Tuning a nanobody against a streptococcal DUF3990 protein

The target is a DUF3990 domain-containing protein from Streptococcus, or possibly one domain of it. Its site combines aromatic side chains on helices with neighboring strands and polar loops.

Target: MKLYHYSTFENFPSIQKEGLKIGSDGFVYLAESHELARAFAYFYGLQAYALFEVDIEPNEISESTDHNAEYFKGLTQKTSAKCYISEHNIPADRVKFIDMFWV

Starting nanobody: QVQLVESGGGSVQAGGSLRLSCAASGYTDNDYVVAWFRQAPGKGDERVAVISTSTGSTNYADSVKGRFTISQDNAKNTVYLQMNSLKPEDTALYYCASAKYYTGGPPDINWGQGTQVTVSS

Computed backbone of the complex, before any changes:
Amino acid sequence: MKLYHYSTFENFPSIQKEGLKIGSDGFVYLAESHELARAFAYFYGLQAYALFEVDIEPNEISESTDHNAEYFKGLTQKTSAKCYISEHNIPADRVKFIDMFWV
Amino acid sequence: QVQLVESGGGSVQAGGSLRLSCAASGYTDNDYVVAWFRQAPGKGDERVAVISTSTGSTNYADSVKGRFTISQDNAKNTVYLQMNSLKPEDTALYYCASAKYYTGGPPDINWGQGTQVTVSS
Repeated sequence: MKLYHYSTFENFPSIQKEGLKIGSDGFVYLAESHELARAFAYFYGLQAYALFEVDIEPNEISESTDHNAEYFKGLTQKTSAKCYISEHNIPADRVKFIDMFWV
Repeated sequence: QVQLVESGGGSVQAGGSLRLSCAASGYTDNDYVVAWFRQAPGKGDERVAVISTSTGSTNYADSVKGRFTISQDNAKNTVYLQMNSLKPEDTALYYCASAKYYTGGPPDINWGQGTQVTVSS
């Protein structure tokens, strides 16, 4: 399945070479849509960020419920705002750069 | 547990100024963002301004650029919104929100209760 991840430009070379690494909380976060990933970046006020598409299997991830789904449904104008976590690093060959965004 | 308390709201005539404060408790590091939102009657929420407490980087809605300034005092864990050249359309419930930043993560938003700003012509 296809999920989405945003990151800062400082991380772009590392992501291209090594893929997505679990953070200090033990997770890689994946949004169900590129609109949702961009909405997360918007809330944080990121002036510039990169967007990635991640190819992953449903048995490799779990649904996260820590975010405010109702707020993000409104912001993205969608009926769903699901976020997922991986407890493992995602290798670079499963991560595709989509685009860069500036404010 | 994170708690946010807003203050500084009130009534002011058009062209006037107000300064809102958002006092945060429960954070141990400067690794979170604080945003100001507003909700006018019959309208959706608008993110007015946001600041990163770690970098000081800011972002503003176009409707307030040049009139509003977000700032922080990390010694007090407090974020301010200086509102100048106020207009009647700035009348709203203003509330702050915060979330710890995780690379690529969803914001787990903590909402404040809000402080009313009323701008009369």

Structures and outcomes are computed rather than measured, so every statement about binding is a prediction. Numbering is sequential along each chain. Each design modifies the running best, initially the starting nanobody, and is compared with it.

1. Problem: In the binder's CDR3, Asp108 rests against target Asp66, so what does Asp108→Gly do? Solution: It is expected to reduce affinity and is dropped. Glycine only grazes the target, and binder Ile109 loses its backbone hydrogen bond to target Asn68. Added loop flexibility may outweigh any relief from separating the acids.

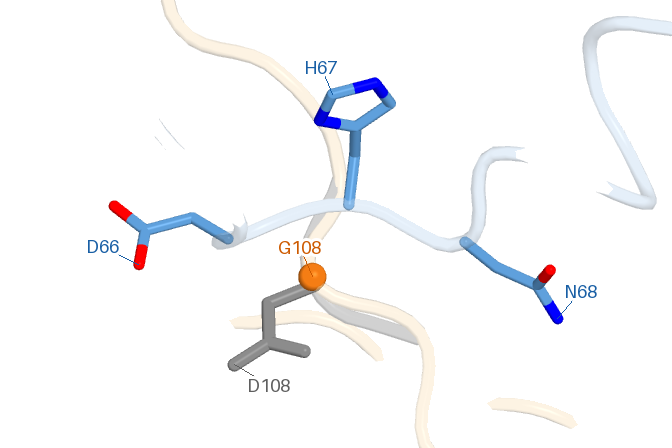
Asp108→Gly near target Asp66, His67 and Asn68, with the old side chain gray, the new orange and target residues blue. Only one of the repeated predictions is pictured each time, with dashes for its possible hydrogen bonds; a bond that most other predictions lack is treated as absent in the text.

2. Problem: How does Asn59→Gln/Pro107→Val/Asp108→Gly/Ile109→Val fare, given that Asn59 in CDR2 skims the target, Asp108 meets target Asp66, and Pro107 and Ile109 share target Phe43 and Phe72? Solution: It underperforms badly in silico and is discarded. No reliable binding mode emerges. Disturbed aromatic packing is plausible, but no single substitution can be blamed.

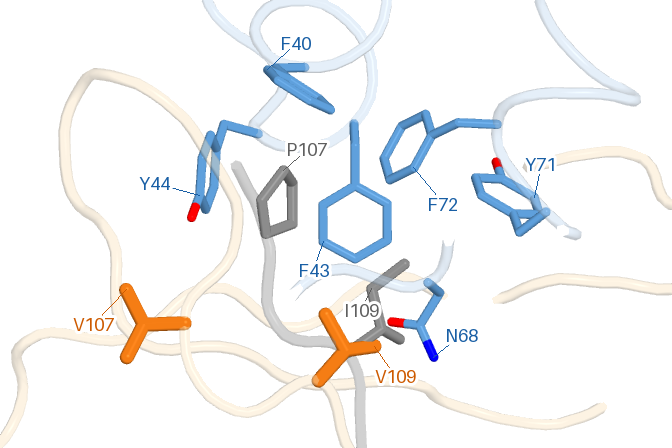
Pro107→Val/Ile109→Val overlaid on the earlier pose, near target Phe40, Phe43, Tyr71 and Phe72.

3. Problem: What does Gly104→Asn do where CDR3 brushes target His5, Tyr6 and Tyr29? Solution: Expected affinity falls sharply, so glycine stays. Asparagine packs against target His5, Tyr6 and Ser7, but the loop may need a backbone shape that glycine adopts more easily.

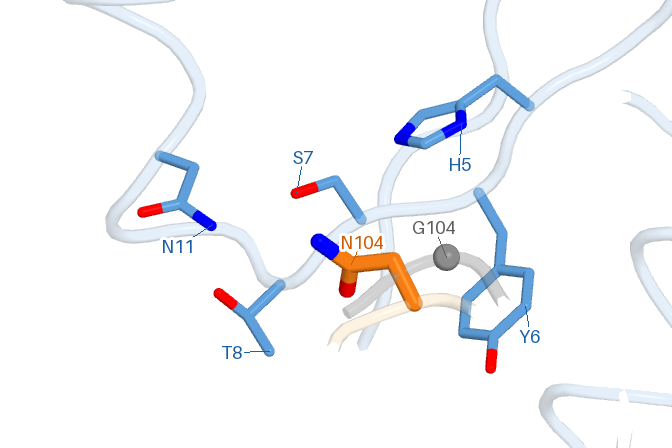
Gly104→Asn beside target His5, Tyr6 and Ser7.

4. Problem: With Ile109 nestled among target Phe43, Asn68, Tyr71 and Phe72, what follows from Ile109→Arg? Solution: The design underperforms severely in silico and is set aside. The model cannot place it confidently, probably because a long, charged side chain suits this aromatic patch poorly.

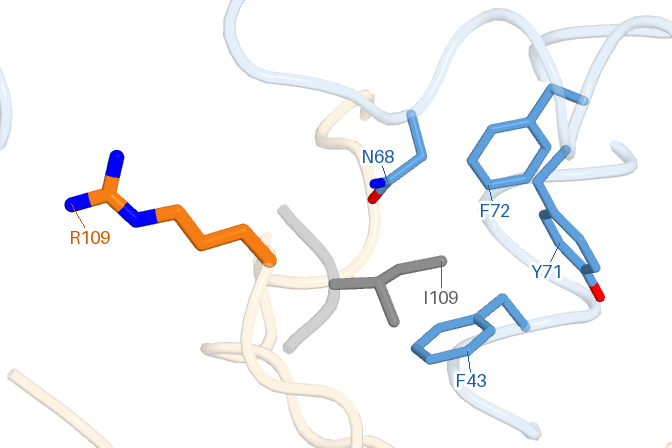
Ile109→Arg overlaid on the earlier pose, among target Phe43, Asn68, Tyr71 and Phe72.

5. Problem: What about Tyr101→Val/Gly105→Phe/Pro106→Tyr/Asp108→Arg, replacing CDR3 residues that contact target Tyr44, Tyr6, Phe40 and Asp66, respectively? Solution: The set is expected to reduce affinity greatly and is rejected. Its placement is uncertain. The new rings may crowd the loop, though their effect is not isolated.

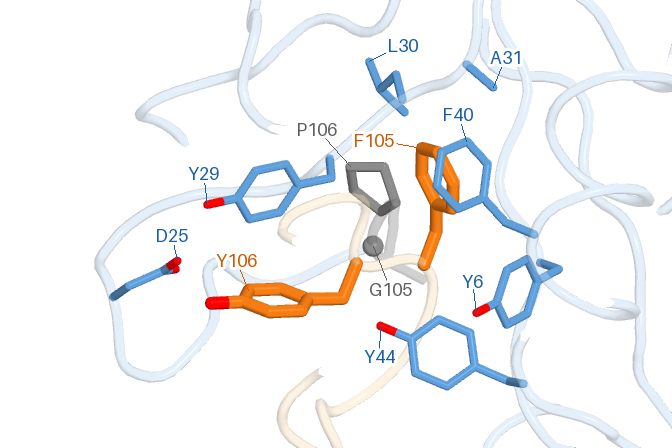
Gly105→Phe/Pro106→Tyr near target Tyr6, Tyr29, Phe40 and Tyr44.

6. Problem: Thr103 in CDR3 lightly touches target His5, Ser7, Asn11 and Tyr29, so what does Thr103→Glu change? Solution: It outperforms in silico and becomes the running best. Glutamate hydrogen-bonds to target Ser7, Asn11 and the Thr8 backbone. Its longer reach likely suits these polar partners, although binder Ala97 and Ala99 lose their packing on target Phe43.

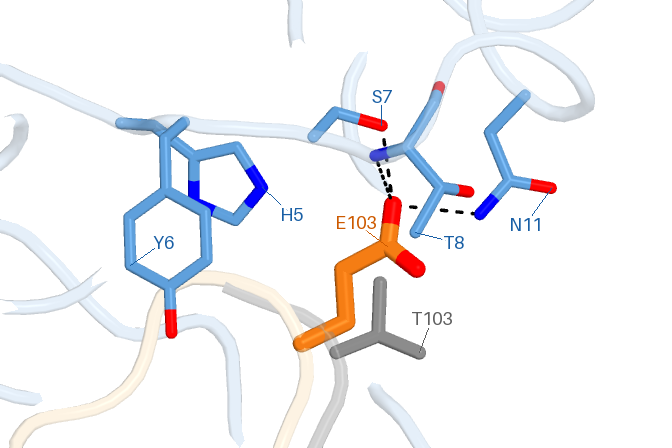
Thr103→Glu beside target Ser7, Thr8 and Asn11.

7. Problem: How does Tyr102→Arg fare, when the tyrosine lies against target Asp25 and Tyr29 and its backbone bonds to target Tyr6? Solution: It is expected to enhance affinity and is carried forward. Arginine keeps the Tyr6 and Tyr29 contacts, adding a backbone hydrogen bond to target Tyr44 and a salt bridge to target Asp66. Positive charge probably complements this acidic neighborhood.

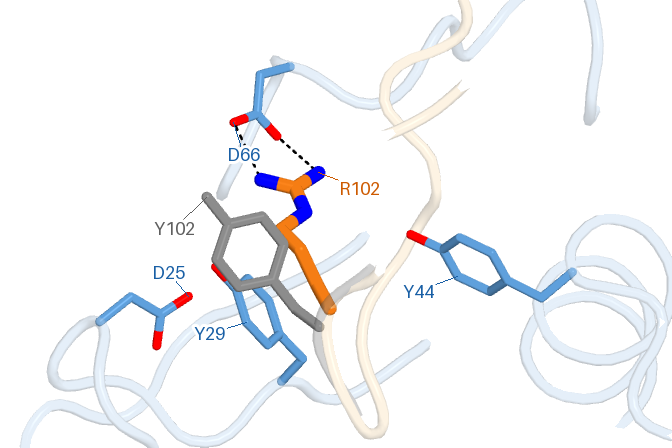
Tyr102→Arg among target Asp25, Tyr29, Tyr44 and Asp66.

8. Problem: Does Ser57→Arg matter, where CDR2 just reaches target Gln47? Solution: Expected affinity is essentially unchanged, and serine stays. Arginine finds no lasting partner, which suggests a peripheral position.

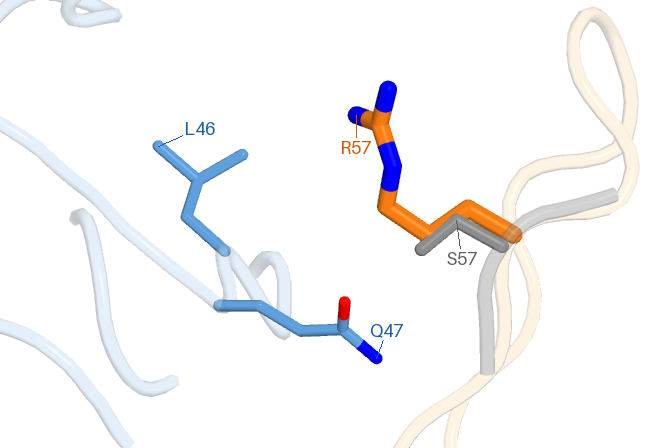
Ser57→Arg near target Leu46 and Gln47.

9. Problem: What does Asp31→Ser do at a CDR1 position with no persistent target contact? Solution: It ties in silico and is not adopted. Serine also stays clear of the target, likely explaining the tie.

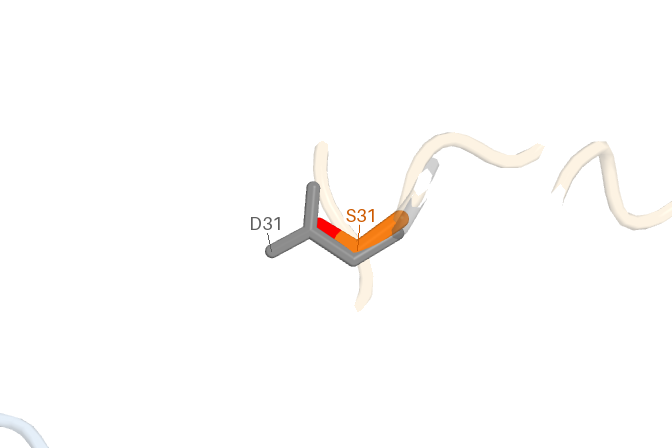
Asp31→Ser, with no target residue close enough to draw.

10. Problem: What comes of Val33→Thr/Ser52→Asp/Tyr101→Asn/Pro106→Ala, given that Val33 and Tyr101 touch target Tyr44, Ser52 has no regular partner, and Pro106 meets target Tyr29, Phe40, Tyr44, His67 and Cys83? Solution: The combination outperforms in silico and becomes the running best. Thr33 still packs on Tyr44, Asn101 only grazes it, and Asp52 remains unengaged. Ala106 retains Phe40, His67 and Cys83, while binder Ala99 gains packing on target Phe43 and Tyr44. The loop may settle better, but no substitution can take individual credit.

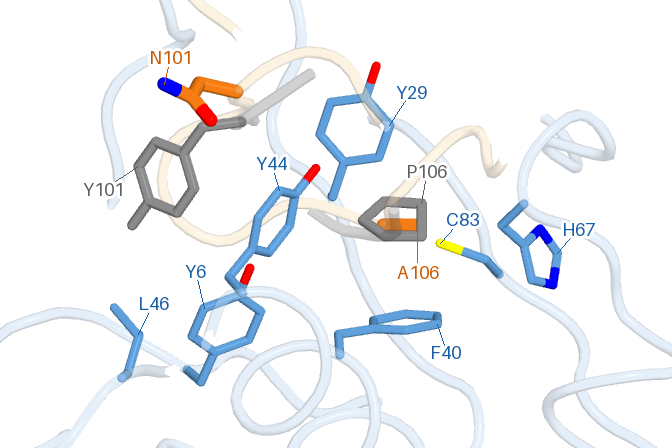
Pro106→Ala/Tyr101→Asn near target Tyr29, Phe40, Tyr44, His67 and Cys83.

11. Problem: How does Ala97→Ser/Gly104→Asp/Gly105→Asn/Ala106→Val perform, when the alanines pack on target Phe43 and Phe40, respectively, and the glycines lie by target Tyr6? Solution: A large reduction in affinity is expected, and the set is dropped. Asp104 hydrogen-bonds to target Ser7, Thr8 and Asn11, and Asn105 and Val106 reach target Tyr29, but Ser97 nearly loses Phe43. Replacing Gly104, costly in design 3, may contribute.

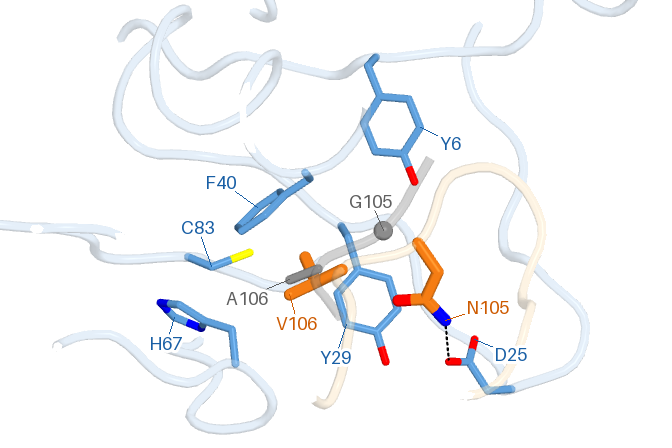
Ala106→Val/Gly105→Asn near target Tyr6, Tyr29, Phe40 and Cys83.

12. Problem: The Gly105 backbone hydrogen-bonds to target Tyr6, so what happens with Gly105→Trp? Solution: It underperforms heavily in silico, and glycine is retained. Tryptophan packs on target Tyr6, Tyr29 and Phe40, but the hydrogen bond disappears, as do binder Ala106's contact with target His67 and binder Asp108's with target Asp66. The bulky ring probably displaces the loop.

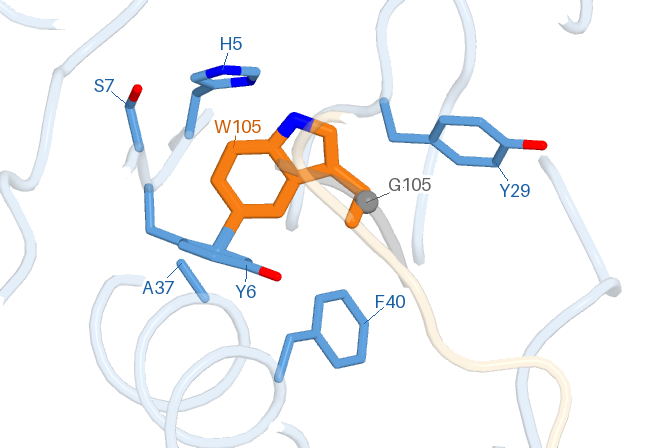
Gly105→Trp among target Tyr6, Tyr29 and Phe40.

13. Problem: What of Lys100→Arg/Arg102→Tyr/Gly104→Arg/Ala106→Ser, whose original residues contact target Tyr44, Asp66, Tyr6 and Phe40, respectively? Solution: It is expected to reduce affinity steeply and goes no further. No dependable complex is modelled. Undoing design 7 and replacing Gly104 are both plausible causes.

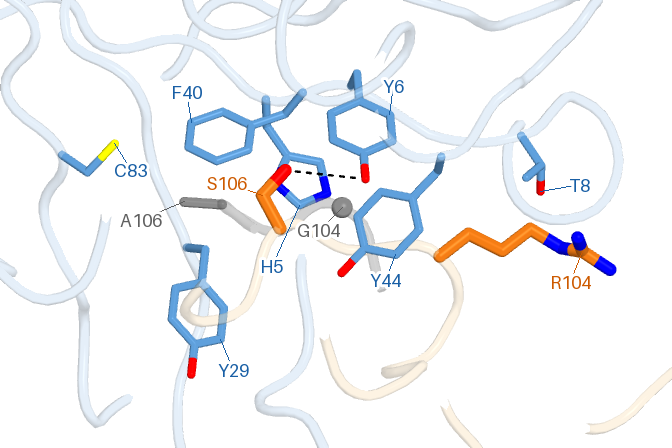
Ala106→Ser/Gly104→Arg near target His5, Tyr6, Tyr29 and Phe40.

14. Problem: How does Thr33→Ala/Thr58→Ser/Asn101→Pro/Ile109→Val fare, given that Thr33 and Asn101 adjoin target Tyr44, Thr58 bonds to target Gln47, and Ile109 fills the aromatic patch? Solution: It underperforms by a wide margin in silico and is discarded. Its binding mode is unresolved. Smaller side chains may loosen packing, or proline may distort CDR3.

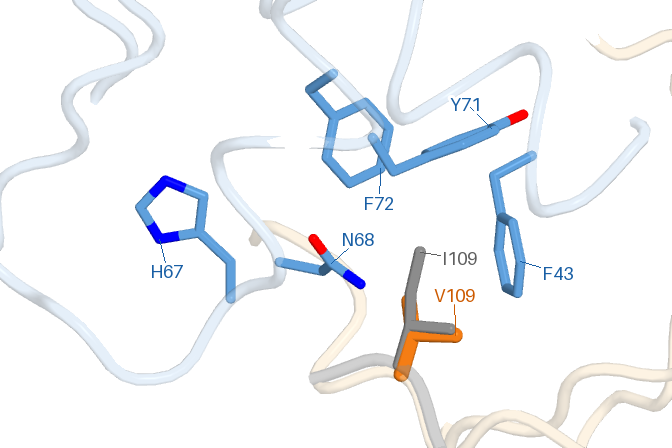
Ile109→Val near target Phe43, Tyr71 and Phe72.

15. Problem: What does Thr58→Asn do to a CDR2 residue whose backbone hydrogen-bonds to target Gln47? Solution: Expected affinity holds about level, and threonine stays. That bond is lost, along with binder Phe37's packing on target Tyr71, suggesting neither is decisive here.

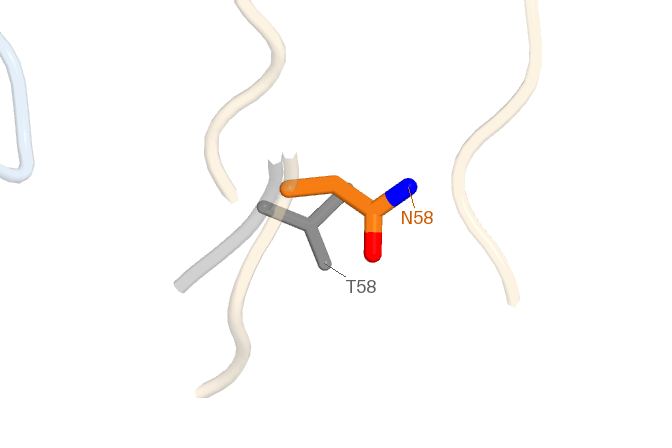
Thr58→Asn, with no target residue close enough to draw.

16. Problem: With Arg102 engaging target Tyr29 and Asp66, what is the effect of Arg102→Glu? Solution: Expected affinity drops markedly, so arginine remains. Glutamate hydrogen-bonds to target Ser24 but forfeits the salt bridge and sits close to target Asp25. Charge likely explains why arginine ranks above both tyrosine and glutamate.

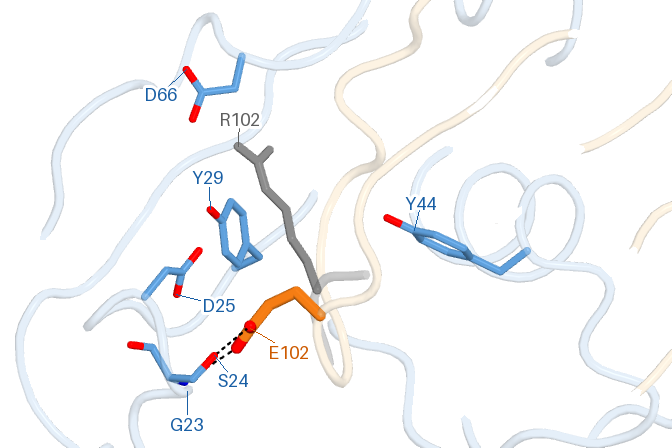
Arg102→Glu near target Ser24, Asp25, Tyr29 and Asp66.

The overall best is design 10, carrying Val33→Thr/Ser52→Asp/Tyr101→Asn/Tyr102→Arg/Thr103→Glu/Pro106→Ala. It far outperforms the start in silico, with a confidently modelled interface.

Final nanobody: QVQLVESGGGSVQAGGSLRLSCAASGYTDNDYTVAWFRQAPGKGDERVAVIDTSTGSTNYADSVKGRFTISQDNAKNTVYLQMNSLKPEDTALYYCASAKNREGGAPDINWGQGTQVTVSS

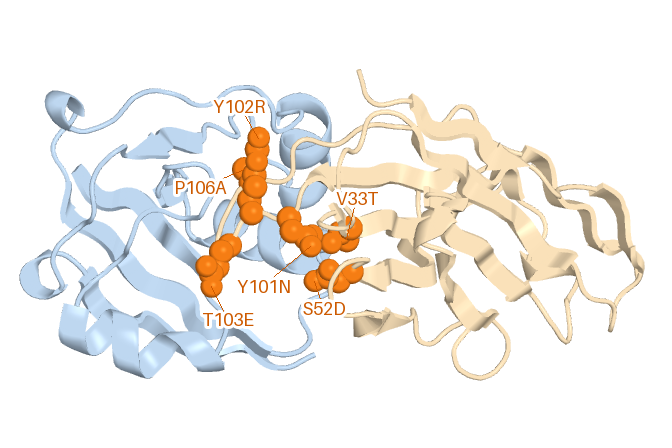
The whole final complex, with the target pale blue, the binder pale orange and side chains differing from the start as orange spheres.

The predictions favor covering target Phe40, Phe43, Tyr44, Tyr71 and Phe72 with nonpolar side chains: binder Ala97, Ala99, Ala106, Pro107 and Ile109, supported by framework Phe37 and Trp111. They favor arginine at binder position 102, paired with target Asp66, and glycines at 104 and 105. Glutamate is preferred over threonine at 103, though its hydrogen bonds are not steady features of the final model. Binder positions 31, 57 and 58 tolerate the substitutions tried.

The predictions argue against an acid at binder position 102, arginine at 109, glycine at 108 and added bulk at 104 or 105, even when that bulk makes new contacts.